The target is phosphoribosylformylglycinamidine synthase subunit PurS, from bacteria.

Target sequence: MKAVVKIWLKNGVLDSQGKATYHTIRTMGYSDIVKDIKIDKLINIELNDIDKKTAIVKVDKMCQDMLVNTVIEDYSIDIV

Starting antibody Fv, numbered sequentially along each chain: VH: EVQLVESGGGLVQPGGSLRLSCAASGFTLSNYLMHWVRQAPGKGLEWVASIYPNDGDTSYADSVKGRFTISADTSKNTAYLQMNSLRAEDTAVYYCARNNGPGYYTVSHSGIAYWGQGTLVTVSS VL: DIQMTQSPSSLSASVGDRVTITCRASQSEYLRVAWYQQKPGSAPSLLIYSDDSLQSGVPSRFSGSRSGTDFTLTISSLQPEDFATYYCQQNDYDGRLTFGQGTKVEIK

Predicted complex (target, then binder):
Amino acid sequence: MKAVVKIWLKNGVLDSQGKATYHTIRTMGYSDIVKDIKIDKLINIELNDIDKKTAIVKVDKMCQDMLVNTVIEDYSIDIV
Amino acid sequence: EVQLVESGGGLVQPGGSLRLSCAASGFTLSNYLMHWVRQAPGKGLEWVASIYPNDGDTSYADSVKGRFTISADTSKNTAYLQMNSLRAEDTAVYYCARNNGPGYYTVSHSGIAYWGQGTLVTVSS
Amino acid sequence: DIQMTQSPSSLSASVGDRVTITCRASQSEYLRVAWYQQKPGSAPSLLIYSDDSLQSGVPSRFSGSRSGTDFTLTISSLQPEDFATYYCQQNDYDGRLTFGQGTKVEIK
């Protein structure tokens, strides 16, 4: 089984990489169609087969302990 | 723009049945945990049922288990609540609602950000 | 099932007051709490998610905090539009949701 963790910056937190990328893309001639660029993270976690609810609890603990900076980031977990 | 529009409320006798619909627009229903939440007149909020349409996983409050069935038709982007064996204590405004973010469990978006207008169900003789 | 005990059931306060509403959960592991405002005749509106994160568009006078199983909503300076009933809510990993009983905030 696999867990997919999507991680993005909270509202109001500066995405400096996204802004730099957006600025560069604008100067390359795409300013007529590109309104914004944001850079997010995706973490794929291969798991042993276990109960889905148990998997979510354990992956959430990994997120809180290490994978996610919960001060500045939001995240979601899905089991596929 | 995310919108949820409930329909199907009305007056029904005890023991009767009613089917509520929640038409969703502005997002793909299958990607989100969807809820029905009810509020009896002058009372607080009570969760009724949830569905994750991606895998069909459902949960029910004990007060409605065995009587109510939550479902979704992803081709119509619509969620449903089938209510059977209705009782007077089921009288409430029923809200369709969606979690803040996508996925089965959105820890950082554990709140319910989008609510419909509600539909009134009255169970009375 | 996780129970949410919300207090007080009602309060009266003046514009400009600091208002504090508390929810206590029956257990603490992996809980996240959301806070809602509801005005008469309207659906609830999300204020705070994940204990202390401010929903987009919500004024900064609203804040959330957590200590163990105690969760707190604070309005730092009550405004006239803050007359409403407030609910806490959590969900467990089984997809079950629990609301607190609500706190009616009345202006004095």

All structures and binding outcomes described here come from computation, not from experimental measurement.

## Trial 1: light positions 30 and 53

With light Y30R + S53R, predicted affinity is lower than for the starting design, which serves as the reference. In that design, light Y30 in CDR-L1 rests against target V57 and K61, and light S53 in CDR-L2 hydrogen-bonds to target K10. Both mutations introduce a long, positively charged side chain. The variant cannot be placed reliably on the target, so its contacts offer no explanation, and the pair is not kept.

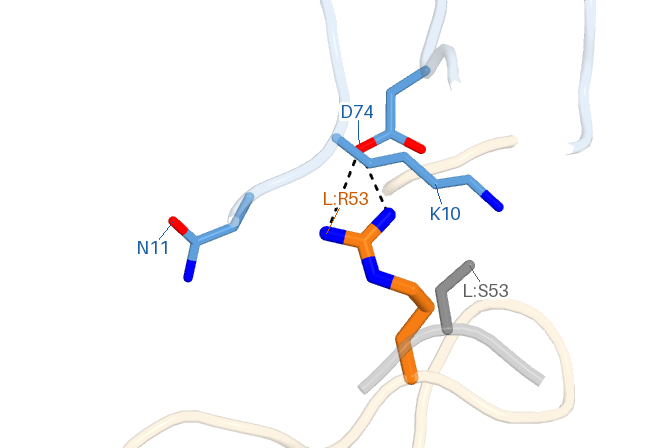
Light S53R is shown with target K10, N11 and D74, with the old side chain in gray, the new one in orange and target residues in blue. In every panel, a dashed line is a polar contact in that particular model; the description keeps to bonds found in a majority of the models.

## Trial 2: light positions 32 and 93

Light R32S + Y93Q is predicted to diminish binding. Both original residues engage target D60: light R32 in CDR-L1 through a salt bridge, and light Y93 in CDR-L3 through a hydrogen bond. The tyrosine also covers target I56 and V57. The variant's binding geometry is uncertain. Removing a complementary charge and an aromatic ring from the same helical patch plausibly accounts for the decline, although the two effects cannot be separated. The reference is unchanged.

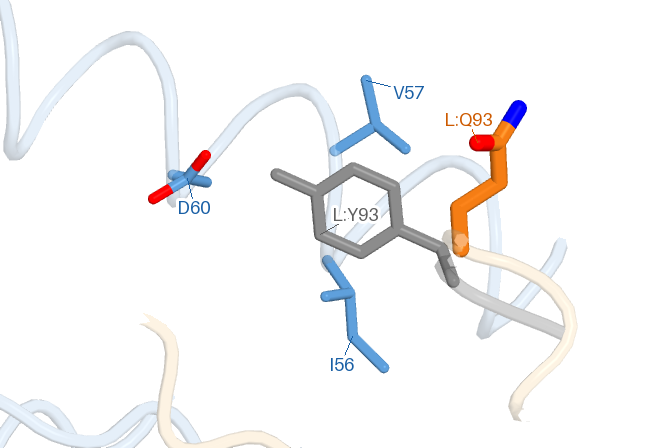
Light Y93Q is shown with target I56, V57 and D60.

## Trial 3: heavy position 104

Heavy Y104R leaves predicted affinity about the same. The CDR-H3 tyrosine lies against target K52 and I56, whereas the arginine only grazes target D78. Light Y93 also loses its hydrogen bond to target D60, and light D94 no longer nestles against target K53. The contacts do not explain why these losses are tolerated. The reference keeps its tyrosine.

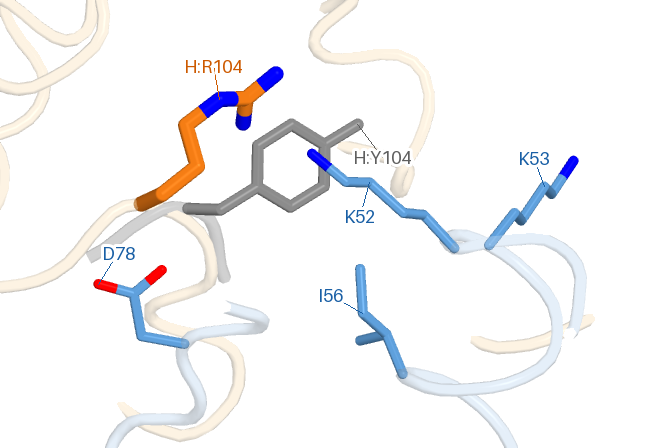
Heavy Y104R is shown with target K52, K53, I56 and D78.

## Trial 4: heavy positions 105 to 107

The modelled interface improves with heavy Y105F + T106S + V107S, all in CDR-H3. Heavy F105 preserves the tyrosine's backbone hydrogen bond with target I77 and its contact with I56, and now also presses against target D60 and I77. Heavy S106 touches target S76, as the threonine did.

Heavy V107 previously sat against target D60. The serine instead hydrogen-bonds to target D74, lies against Y75, and forms hydrogen bonds with the Y75 backbone, including one from its own main chain. A small polar residue appears well suited to this strand edge, where backbone groups are available for pairing, though no single mutation can be credited. The triple mutant becomes the reference.

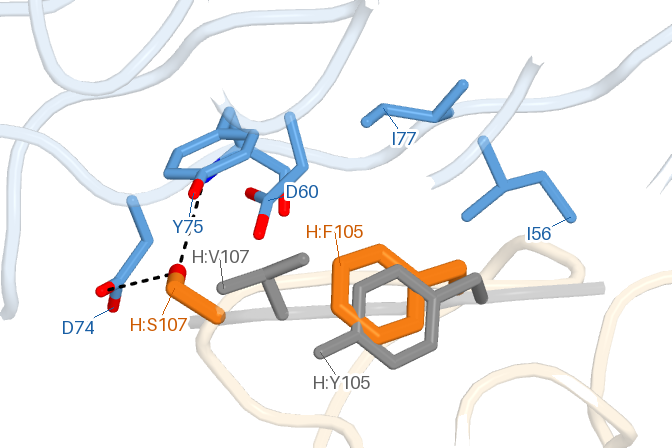
Heavy Y105F and V107S are shown with target I56, D60, D74, Y75 and I77.

## Trial 5: light positions 30 and 53

When light Y30R + S53R is applied to the new reference, predicted affinity rises. Light R30 only brushes target V57, giving up the tyrosine's fuller contact with V57 and K61. Light R53 replaces the serine's hydrogen bond to target K10 with side-chain contact, which brings like charges close, but it also forms a salt bridge with target D74. Light Y49 loses its contacts with that aspartate. Meanwhile, heavy S106 gains a hydrogen bond to the target Y75 backbone, and light D92 gains a salt bridge with target K53.

The same pair fared worse in trial 1, so its effect evidently depends on the CDR-H3 sequence, perhaps because that loop sets how the light chain meets the target. Both arginines are carried forward.

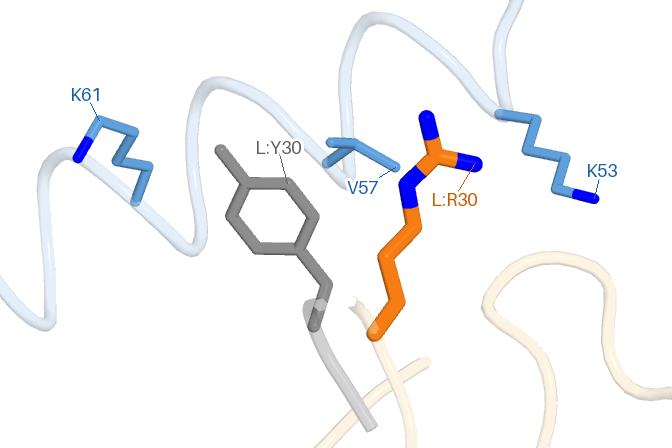
Light Y30R is shown with target K53, V57 and K61.

## Trial 6: heavy positions 109 and 112

Heavy H109G + I112L is predicted to boost binding. In CDR-H3, heavy H109 touches and hydrogen-bonds to target D74, while the glycine makes no persistent target contact. Neither residue at heavy position 112 engages the target consistently. Direct contacts therefore do not explain the gain. Removing the histidine may relieve crowding near target D74, which heavy S107 and light R53 already engage, or the pair may alter the loop's shape. Both mutations join the reference.

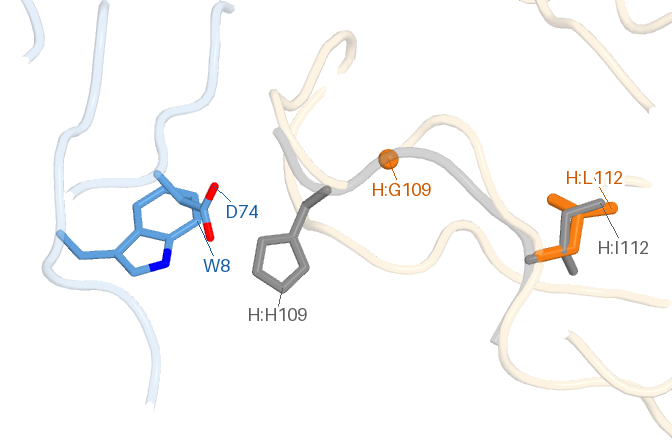
Heavy H109G and I112L are shown with target W8 and D74.

## Trial 7: heavy position 52

Predicted affinity falls sharply with heavy Y52Q. The CDR-H2 tyrosine both leans on target D78 and hydrogen-bonds to it, whereas the glutamine hydrogen-bonds to target K52 instead. CDR-H3 contacts also shift: heavy Y104 gains a backbone hydrogen bond with target I77, and heavy F105 trades contact with target I56 for Y75. The result suggests that the rigid ring and its hydroxyl anchor this end of the target strand in a way that a flexible amide cannot. The tyrosine stays.

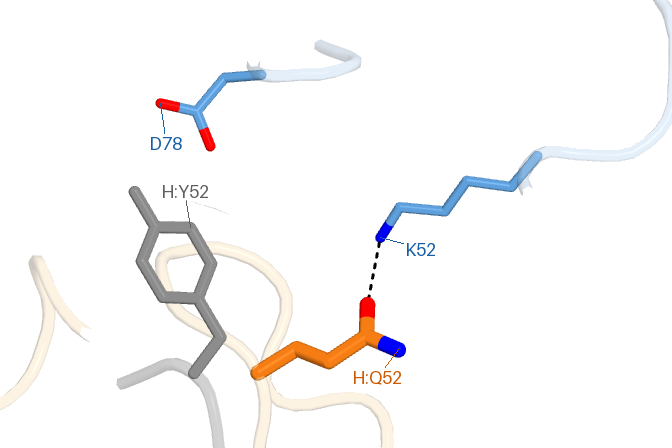
Heavy Y52Q is shown with target K52 and D78.

## Trial 8: heavy position 106, light positions 92 and 93

With heavy S106P + light D92N + light Y93D, the modelled interface deteriorates severely. In the reference, heavy S106 hydrogen-bonds to the target Y75 backbone, light D92 pairs with target K53, and light Y93 covers target I56, V57 and D60 while hydrogen-bonding to D60. No dependable binding geometry emerges for the variant. Proline restricts the backbone and lacks a hydroxyl, asparagine removes a charge, and aspartate could put a negative charge near target D60. Any of these may contribute, and none is kept.

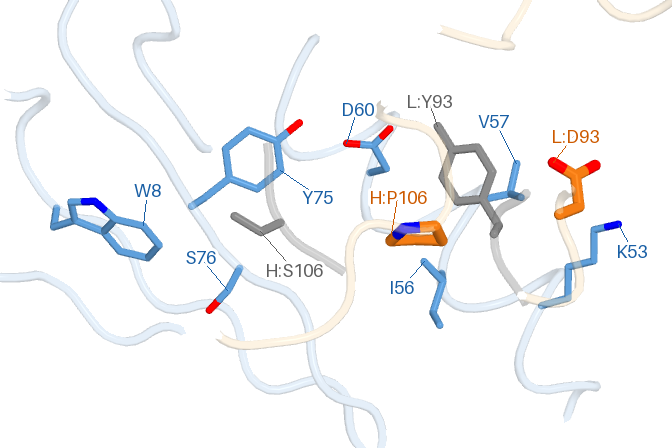
Light Y93D and heavy S106P are shown with target W8, K53, I56, V57, D60, Y75 and S76, with the variant overlaid on the earlier design's pose.

## Trial 9: light position 93

Light Y93R alone makes the modelled interaction weaker. The arginine only skims target K53 and V57, and does not replace the tyrosine's broad helical contact or its hydrogen bond to target D60. The light D92 salt bridge and the heavy S106 hydrogen bond also disappear. New contacts from heavy F105 to target Y75 and from the light D94 backbone to target K53 apparently do not compensate. Together with trials 2 and 8, this suggests that the nonpolar patch at target I56 and V57 suits an aromatic ring better than a charged or amide side chain. The reference stands.

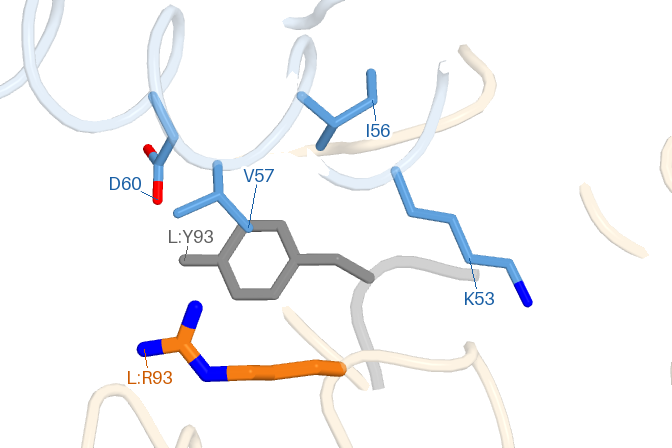
Light Y93R is shown with target K53, I56, V57 and D60.

## Trial 10: heavy positions 102 and 107

For heavy P102E + S107I, predicted affinity is much lower. In the reference, heavy P102 in CDR-H3 sits against target W8, and heavy S107 hydrogen-bonds to target D74 and Y75. The variant's placement is unreliable. Glutamate would put a charge where proline meets an aromatic ring, and isoleucine restores a branched, nonpolar side chain like the original valine, with no hydroxyl for the strand edge. Either could be responsible, and both are discarded.

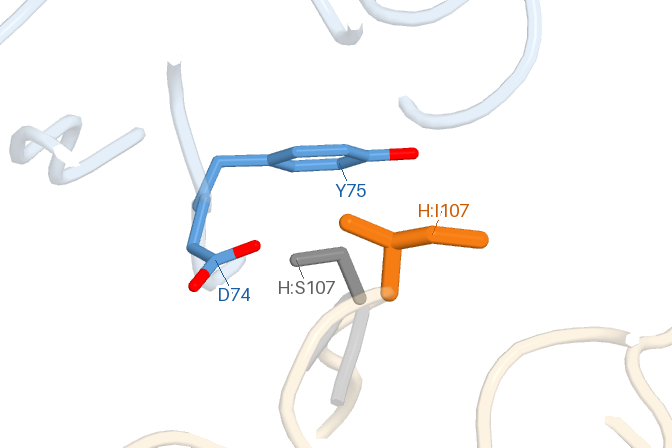
Heavy S107I is shown with target D74 and Y75.

## Trial 11: heavy position 99

The modelled interaction gets stronger with heavy N99G. Neither residue, at the base of CDR-H3, makes lasting contact with the target, and the only accompanying change is the loss of the heavy S106 hydrogen bond to the target Y75 backbone. The contacts do not account for the improvement, although glycine may let the loop settle more easily into its bound shape. This variant becomes the reference.

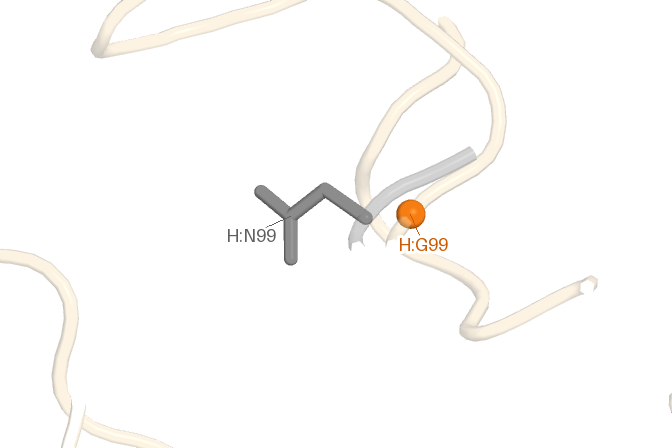
Heavy N99G is shown, with no target residue close enough to be drawn.

## Trial 12: heavy position 101, light position 91

Heavy G101T + light N91Q lowers predicted affinity. Heavy G101 in CDR-H3 has no regular target contact, while the threonine reaches target W8. At the same time, heavy P102 loses its contact with that tryptophan. Light position 91, in CDR-L3, makes no consistent contact with either side chain. The exchange at target W8 may be unfavorable, but this pair alone cannot establish that. Neither mutation is retained.

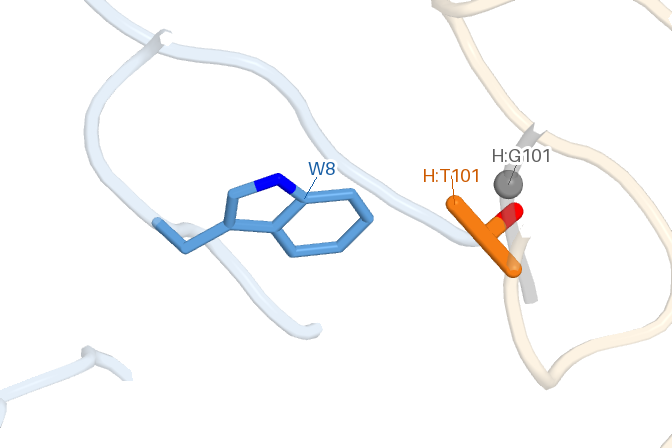
Heavy G101T is shown with target W8.

## Trial 13: heavy positions 103 and 105

Heavy G103N + F105M is predicted to diminish binding greatly. In the reference, heavy G103 lightly touches target S76 and D78, while heavy F105 lies against target I56, D60 and I77 and pairs with the I77 backbone. The variant cannot be positioned with confidence. Asparagine may crowd the strand or disturb a turn that needs glycine, and flexible methionine may fill the space between helix and strand less well than a ring. The reference remains as it was.

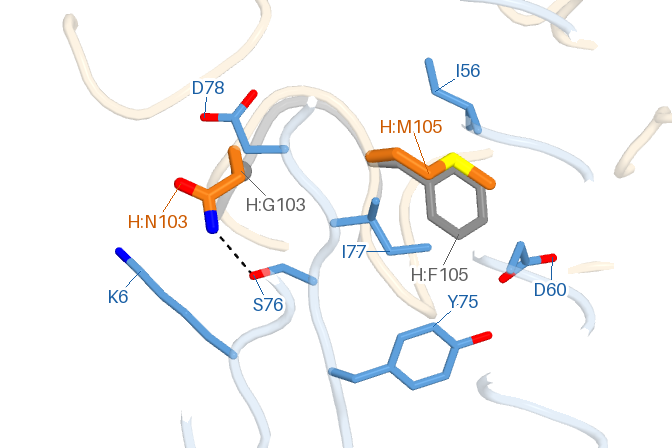
Heavy F105M and G103N are shown with target K6, I56, D60, Y75, S76, I77 and D78.

## Trial 14: heavy position 101

With heavy G101T on its own, predicted affinity falls. As in trial 12, the threonine gains contact with target W8 while heavy P102 loses it, so light N91Q is not needed for a decline. A branched side chain here probably reshapes the loop and displaces a better partner for the tryptophan. The glycine is retained.

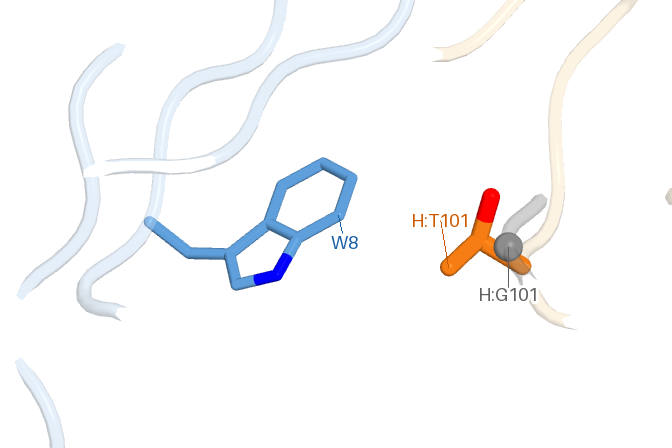
Heavy G101T is shown with target W8.

## Trial 15: heavy position 53

Predicted affinity is essentially unchanged by heavy P53A. Neither proline nor alanine at this CDR-H2 position makes sustained contact with the target, which is consistent with a neutral result. The reference keeps the proline.

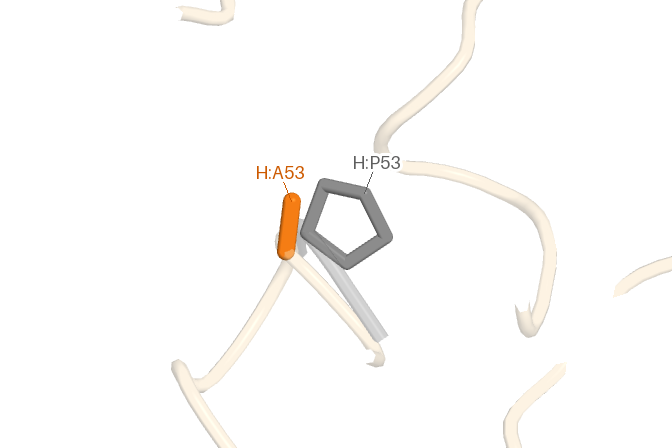
Heavy P53A is shown, with no target residue close enough to be drawn.

## Final design and target preferences

The best design is the reference from trial 11, which carries heavy N99G + Y105F + T106S + V107S + H109G + I112L and light Y30R + S53R. Its predicted affinity is far higher than that of the starting design, and its interface is modelled with confidence.

Final sequence: VH: EVQLVESGGGLVQPGGSLRLSCAASGFTLSNYLMHWVRQAPGKGLEWVASIYPNDGDTSYADSVKGRFTISADTSKNTAYLQMNSLRAEDTAVYYCARGNGPGYFSSSGSGLAYWGQGTLVTVSS VL: DIQMTQSPSSLSASVGDRVTITCRASQSERLRVAWYQQKPGSAPSLLIYSDDRLQSGVPSRFSGSRSGTDFTLTISSLQPEDFATYYCQQNDYDGRLTFGQGTKVEIK

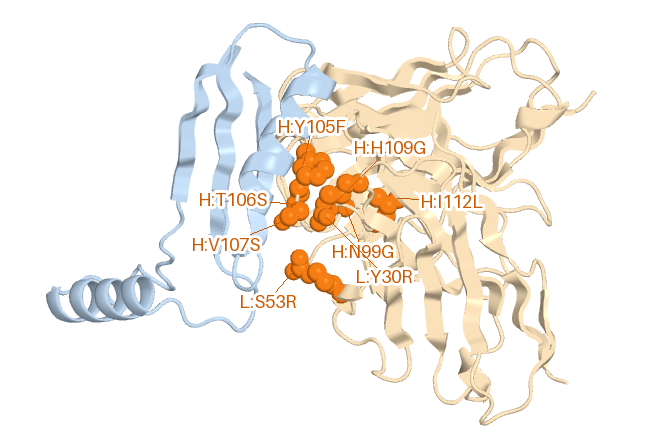
The final complex is shown with the target in pale blue, the binder in pale orange and the side chains that differ from the start as orange spheres.

Along the target strand from D74 to D78, the predictions favor backbone pairing by CDR-H3, with an aromatic ring at heavy 105 and a small hydroxyl side chain at heavy 107, although both were tested only in combinations. Single mutations support tyrosine at heavy 52, against target D78, and at light 93, over target I56, V57 and D60.

Complementary charges surround this core in the final model. Heavy D55 and D57 pair with target K52, light D92 and D94 with target K53, light R32 with target D60, and light R53 with target D74. Light R30 hydrogen-bonds to target Q64. The arginines at light 30 and 53 help as a pair only after CDR-H3 is revised.

The predictions also favor glycine at heavy 99 and 101, and the best design keeps it at heavy 103 and 109, with heavy P102 against target W8. They argue against replacing the anchoring tyrosines with flexible polar or charged residues, and against adding bulk at heavy 101, even when doing so creates a new contact.